# Shaping a nanobody against a Deinococcus DsbD-domain protein

Target sequence: MIPSALLLTLALGAPTLDVRVSAQPGTTFSALAPSTVTVNVGGRDHVRPLRGVPDPSTPDAYTRLLPARLTLPAGTRGPATVRLRLFLCDKARGLCTVQEQTRRVLLTPGRALVVAFNAAPQGWQP

Starting nanobody: QVKLEESGGGSVQAGGSLRLSCAASGHIPSKALMGWFRQVPGKEREGVARISTSNGKTWYADSVRDRFTISQDNAKNTVYLQMNSLKLEDTAIYYCTLLYVDVSVGGKLVKVWGQGTQVTVSS

This is the structural model for those sequences.
């Protein structure tokens, strides 16, 4: 039988994810609705809207997205997916699209991960 | 469903002016971009000007900056493109556009196009 005090000392730390998004030059991110990051682990979604730096020359747009830091519940561990849903625009041509990207990661209690994405839109739509 | 109705196209001599109008009807989203694309036959469509319906902020293609002005009348859900100092290369079919995100089921980027109006600039 494990004593109660020993069980308390086995409390696990919270894993963290630092999600970073970069883009090709001339790409903006639409602010018409929030781009999002979703972390799925253990069948549960953890969703965070992405914040951005407003583009003073382009309506309802960000020049870049700020890093998103997600702290998951203590003891969270195992395989996870990190899914981005990005609203991208080509600043010069005014063309916009939606892009999804997914990375698989392994979460470890008390550990921090950096997950980097590059927004490189394919097939701009008029 | 949103519909766009353009007007104001026609023929003009180089250096002249035209004013395009685009009226939106239907269930218009509270946050959208309205504006204009143009297409020369045989070439890809290109963005001309856009305006945010919620805050009035504008964008212009470099080729038209300082010659074209986009504006809106919120009460009529109408945007206007004032085209001054027109050049031969401004000859194209001009399409009104509306861009918004449909927030149902994770959001979708929705583009609405008008039928197009011809602008012809002659020397």
């Amino acid at each position: 039988m494990i004593p109660s005090a020993l069980l308390l000392t086995l409390a696990l730390g919270a894993p963290t994810l630092d999600v970073r998004v970069s883009a090709q030059p001339g790409t903006t991110f639409s602010a018409l609705a929030p781009s999002t990051v979703t972390v799925n682990v253990g069948g549960r979604d953890h969703v965070r809207p992405l914040r951005g730096v407003p583009d003073p020359s382009t309506p309802d747009a960000y020049t870049r997205l700020l890093p998103a830091r997600l702290t998951l519940p203590a003891g969270t561990r195992g395989p996870a997916t990190v899914r981005l849903r990005l609203f991208l625009c080509d600043k010069a041509r005014g063309l916009c699209t939606v892009q999804e990207q997914t990375r698989r990661v392994l979460l470890t209690p008390g550990r921090a991960l950096v997950v980097a994405f590059n927004a490189a839109p394919q097939g701009w739509q008029p | 469903q949103v519909k766009l109705e353009e007007s104001g196209g026609g023929s003009v001599q180089a250096g002249g002016s035209l004013r395009l109008s685009c009226a939106a009807s239907g269930h218009i989203p509270s946050k959208a971009l309205m504006g204009w694309f143009r297409q020369v036959p045989g070439k890809e469509r290109e963005g001309v000007a856009r305006i945010s319906t919620s805050n009035g902020k504008t964008w212009y293609a470099d080729s038209v900056r300082d010659r074209f002005t986009i504006s809106q009348d919120n009460a009529k859900n109408t945007v206007y493109l004032q085209m001054n100092s027109l050049k031969l290369e401004d000859t194209a079919i001009y399409y009104c556009t509306l861009l918004y995100v449909d927030v149902s089921v994770g959001g979708k980027l929705v583009k609405v196009w008008g039928q197009g109006t011809q602008v012809t600039v002659s020397s």

The target is a Deinococcus protein containing a thiol:disulfide interchange protein DsbD N-terminal domain. Its site combines strand residues, including S30, R85, F87 and G94 to V98, with loop residues around L32, P59, R93 and P126. Nanobody numbering is sequential along the chain.

All structures here are computed, and every verdict on binding comes from a prediction of the interface, not a measurement. The starting nanobody, the best design so far until something beats it, has no reliably predicted position on the target.

## The three CDR loops

What does K108G do in CDR3? It ranks about the same as the start and is not kept. Glycine removes a long, charged side chain and only grazes target R85.

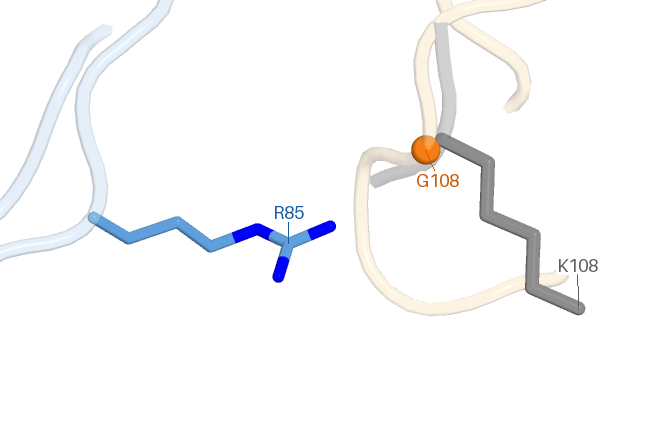
K108G near target R85, with the old side chain gray, the new one orange and target residues blue. Here and below, any dashes link polar atoms that lie close in one sampled model; a bond that most other predictions lack is treated as absent in the text.

How does K31V fare in CDR1? It scores below the start. A short, branched hydrocarbon replaces lysine, but neither version docks convincingly, so contacts cannot explain the drop.

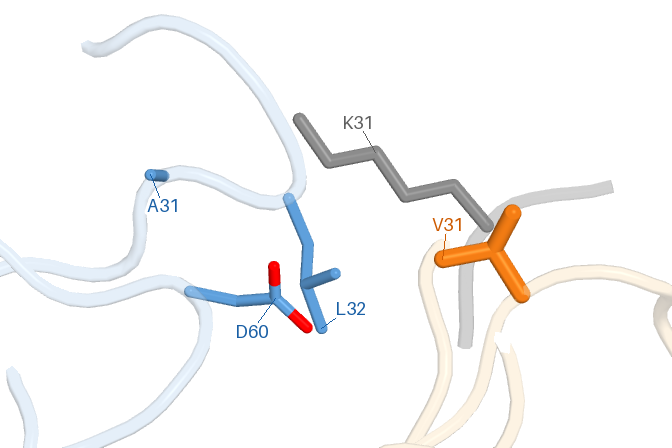
K31V with target A31, L32 and D60.

Does K111I in CDR3 make a difference? Predicted binding is about level, and the start stays. Trading charge for a hydrophobic side chain leaves the nanobody's placement just as uncertain.

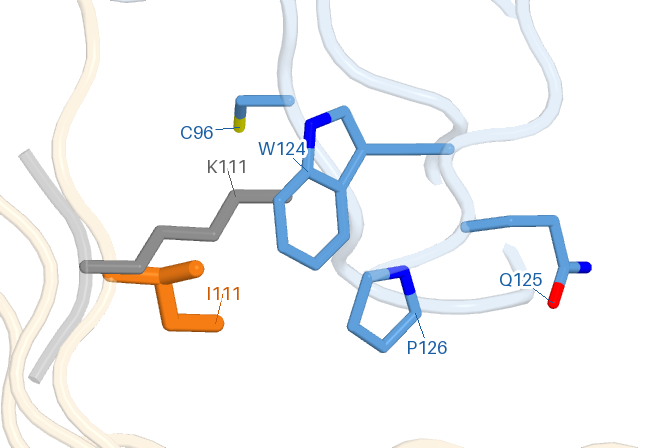
K111I with target C96, W124, Q125 and P126.

What about L109Y, also in CDR3? This step ranks alongside the start and is dropped. The model does now place the tyrosine, lying against target F87, C96, T97 and V98 and hydrogen bonding to target S30. These contacts bring no clear gain.

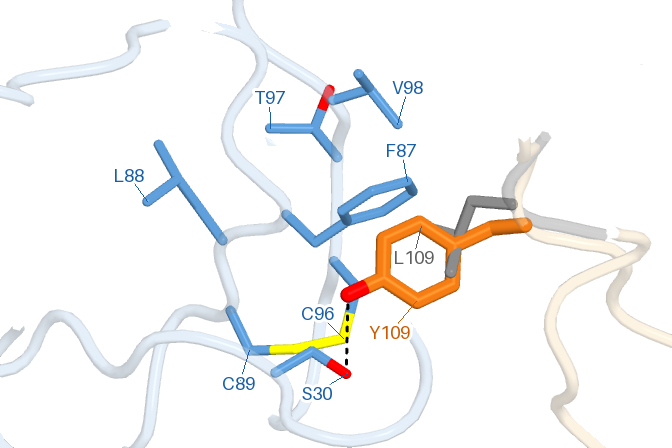
L109Y with target S30, F87, C96, T97 and V98.

How does S54T compare in CDR2? It is expected to make little difference and is not kept. Threonine retains the hydroxyl and adds a methyl group, and the docking remains unsettled.

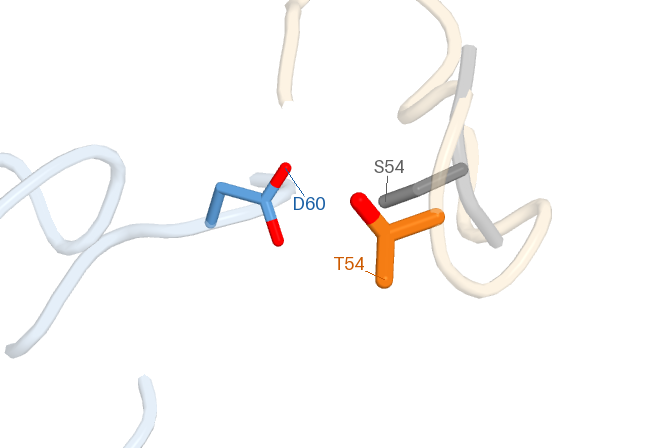
S54T with target D60.

And S54I at the same position? It ranks worse than the start. Since threonine is tolerated, lost polarity or extra bulk may be responsible, though there is no dependable structure to check.

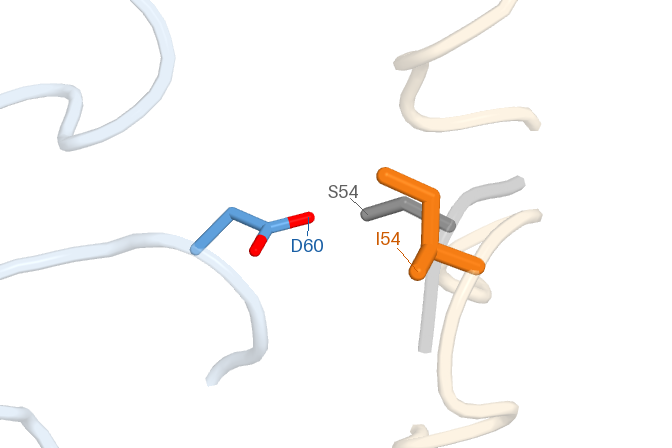
S54I with target D60.

What follows from V101T in CDR3? The replacement is predicted to diminish binding. Threonine has nearly valine's shape, so its polarity is a possible cause, but neither complex is modelled reliably.

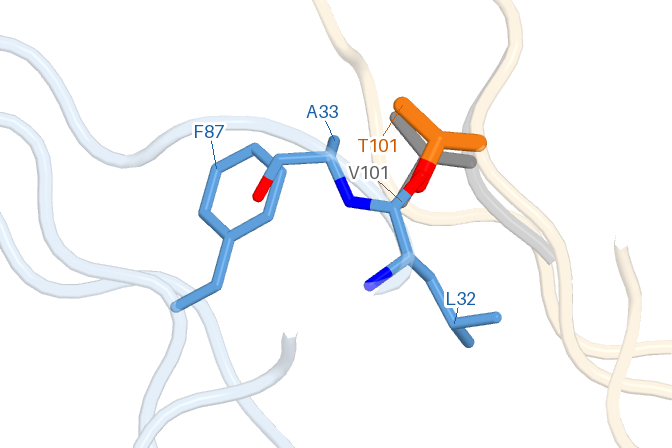
V101T with target L32, A33 and F87.

How does K31L do in CDR1? It scores below the start, again without a trustworthy placement. Both hydrophobic replacements here rank worse, which suggests that lysine's reach or charge is useful.

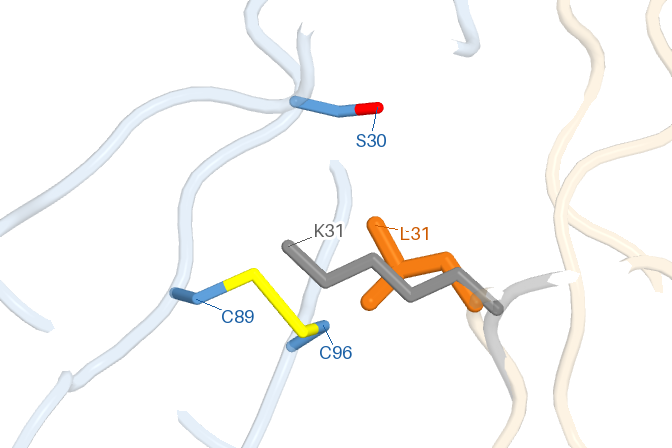
K31L with target S30, C89 and C96, the old binder laid onto the new pose.

What happens when G107S and L109F enter CDR3 together? The pair ranks far better and becomes the best design so far. The nanobody now has a defined position. Its S107 hydrogen bonds through the backbone to target R85 and rests on target F87, while its F109 covers target S30, F87, C96, T97 and V98.

An aromatic ring suits this largely nonpolar strand surface, and serine may steady a loop that glycine leaves flexible. Neither replacement is tested alone, however, and tyrosine reaches the same patch without a gain, so the credit belongs to the pair.

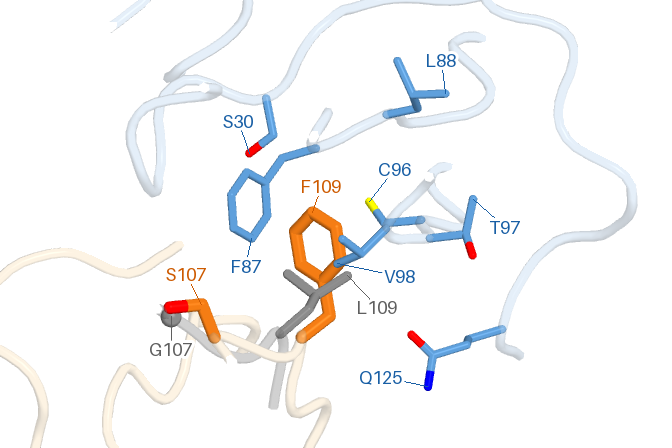
G107S and L109F with target S30, F87, C96, T97 and V98.

## Both flanks of the site

What do S52T and K57E do in CDR2? Together they are expected to hurt greatly, and both are dropped. Beforehand, binder S52 hydrogen bonds to target D60 and binder K57 leans on target P59. Afterwards the docking is uncertain. Glutamate may be repelled by D60, or threonine may disturb the hydrogen bond; this step cannot separate them.

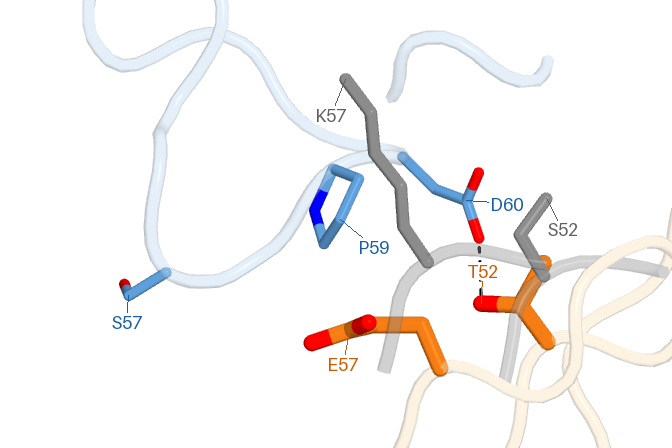
S52T and K57E with target S57, P59 and D60.

How does K57I fare on its own? It is predicted to boost binding and is carried forward. Isoleucine sits against target P59 as lysine does, and binder S52 now meets that proline too. A compact hydrophobic side chain plausibly fits the proline ring better than a flexible, charged one.

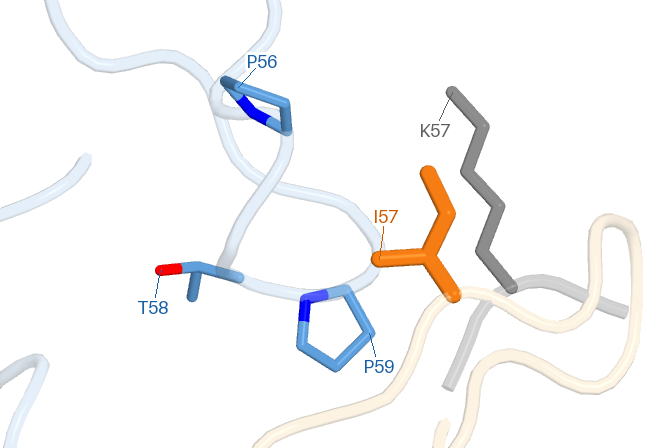
K57I with target P56, T58 and P59.

What does K108G in CDR3 do in this background? It ranks worse and is discarded. Lysine only brushes target V98, and glycine makes glancing contact with target R85, F87 and V98. Binder S107 loses its hold on target F87, although binder L33 gains contact with target L32 and D60. Glycine may loosen the loop, a cost that might be hidden in the poorly placed starting design.

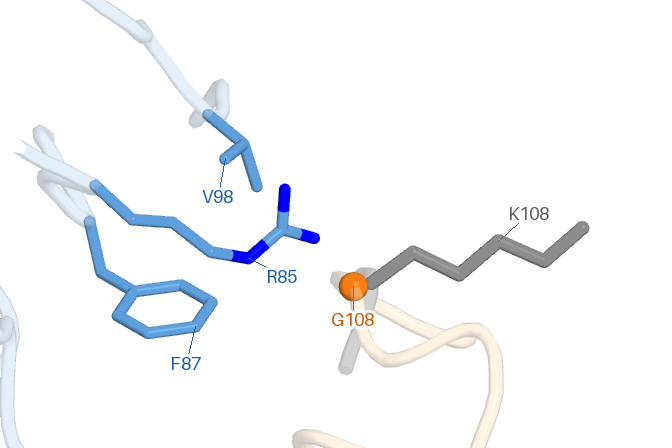
K108G with target R85, F87 and V98.

What comes of pairing L33V in CDR1 with S52F in CDR2? The result scores far below the best design so far. Binder residue 33 trades target P59 for target L32 and D60. Phenylalanine at 52 spreads over target A31, L32, P59 and D60 but cannot make serine's hydrogen bond to D60.

Elsewhere, binder W59 leaves target A92, and binder S107 loses its backbone bond to target R85. The bulky ring may displace the nanobody, though either replacement could contribute.

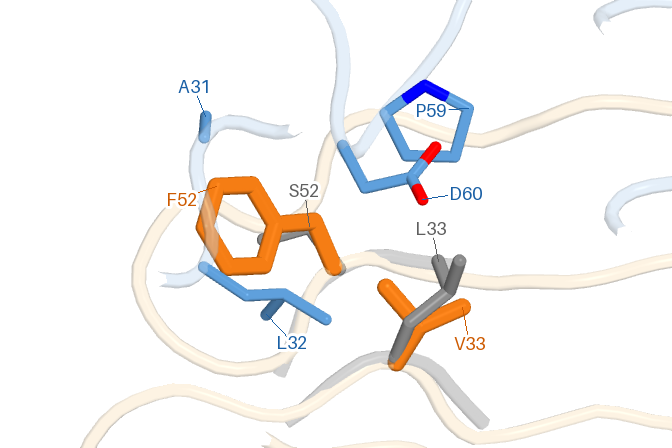
L33V and S52F with target A31, L32, P59 and D60.

## CDR3 along the target's strands

Does V101L change the ranking? It ranks worse, so valine stays. Both side chains touch target L32, A33 and F87, but with leucine the backbones of binder G106 and S107 lose their hydrogen bonds to target R85. The longer side chain may push the loop out of position. Taken with the threonine result, this suggests a need for something both small and nonpolar.

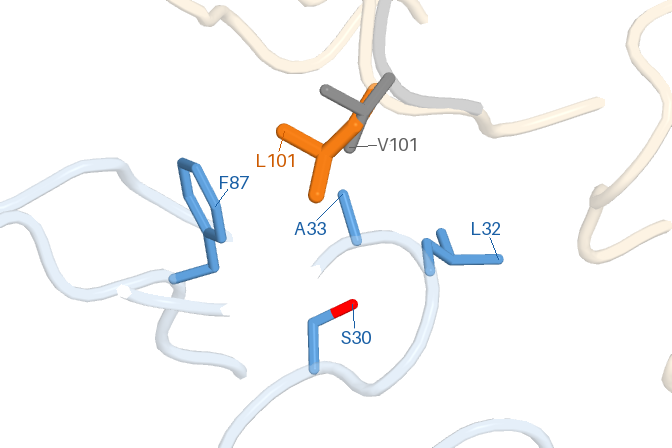
V101L with target S30, L32, A33 and F87.

What is the effect of K111R? It is expected to help, and it joins the best design so far. Lysine merely skims target G94, L95 and P126, whereas arginine hydrogen bonds to the backbone of G94. Its longer reach and multiple donors probably suit that backbone, enough to offset lost contacts between binder S107 and target F87 and between binder F109 and target C89.

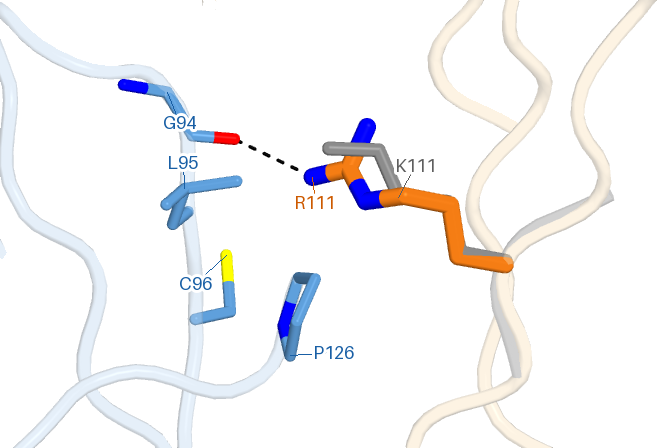
K111R with target G94, L95, C96 and P126.

How do G106E and K108I perform together? They are predicted to diminish binding sharply and are not kept. Binder residue 106 retains its backbone bond to target R85, but the glutamate makes no salt bridge. Isoleucine at 108 grazes target R85, as lysine does, and also V98.

Binder K31 comes away from target L32, while binder L33 gains target L32 and D60. The loop may need glycine's freedom at 106 or lysine at 108, but the contacts do not settle which.

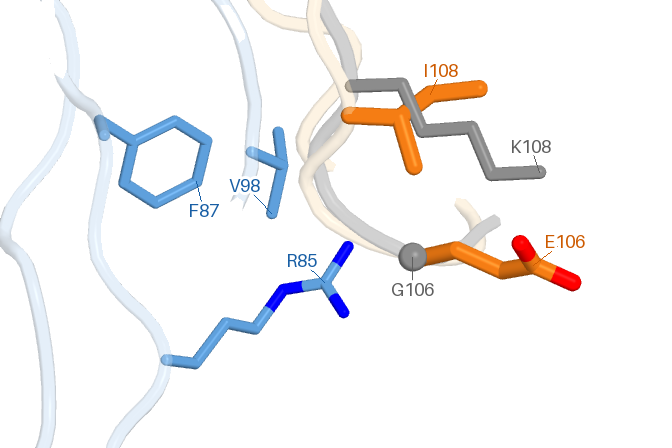
G106E and K108I with target R85, F87 and V98.

What does L99W do? It ranks far worse, and leucine is retained. Leucine nestles against target L32 and C96, whereas tryptophan has only slight contact with those residues and target G94. The large ring probably cannot fit the same space. New contacts elsewhere, from binder L33, R50 and S107 to target L32, P59 and F87 respectively, do not compensate.

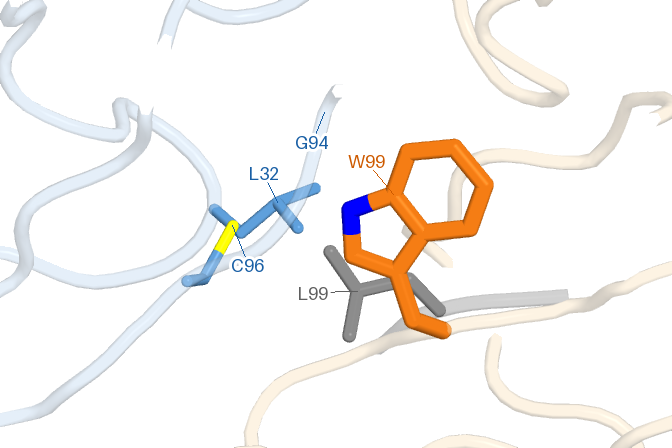
L99W with target L32, G94 and C96.

## The whole interface

The best design overall carries K57I, G107S, L109F and K111R. It ranks far better than the start, and its interface is predicted with confidence.

Final nanobody: QVKLEESGGGSVQAGGSLRLSCAASGHIPSKALMGWFRQVPGKEREGVARISTSNGITWYADSVRDRFTISQDNAKNTVYLQMNSLKLEDTAIYYCTLLYVDVSVGSKFVRVWGQGTQVTVSS

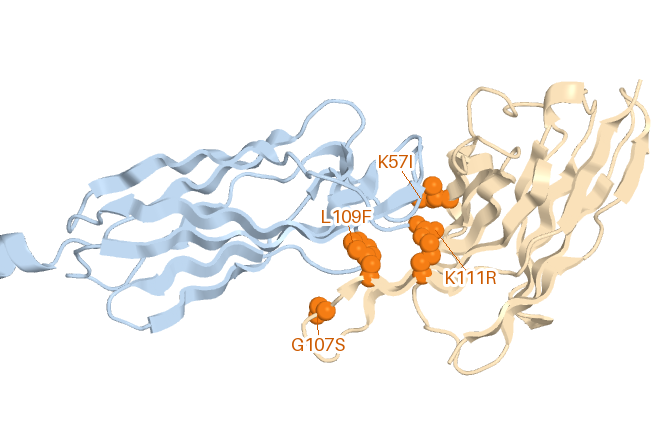
The final complex, with the target pale blue, the binder pale orange and side chains that differ from the start as orange spheres.

On the target's strands, the predictions favor binder F109 across F87 and C96 to V98, in partnership with binder S107. The backbones of binder G106 and S107 hold target R85, and binder R111 reaches the backbone of target G94. Beside target L32, they favor modest hydrophobic side chains: leucine at binder 99 and valine at 101.

Around target P59, they favor nonpolar contact from binder I57, L33 and W59, with a small serine at binder 52 bonding to target D60. Binder K31 bonds to the backbone of target A31. Positions never varied also contribute in the model: binder F37 lies against target R93 to L95, binder E44 forms a salt bridge with target R93, binder R50 bonds to the backbone of target K91, and binder W113 meets target P126.

The predictions argue against extra bulk at binder 99 or 101, threonine at 101, valine or leucine at 31, isoleucine at 54, and glycine at 108 once the loop is seated. They also disfavor the pairs S52T with K57E, L33V with S52F, and G106E with K108I, without showing which member is responsible.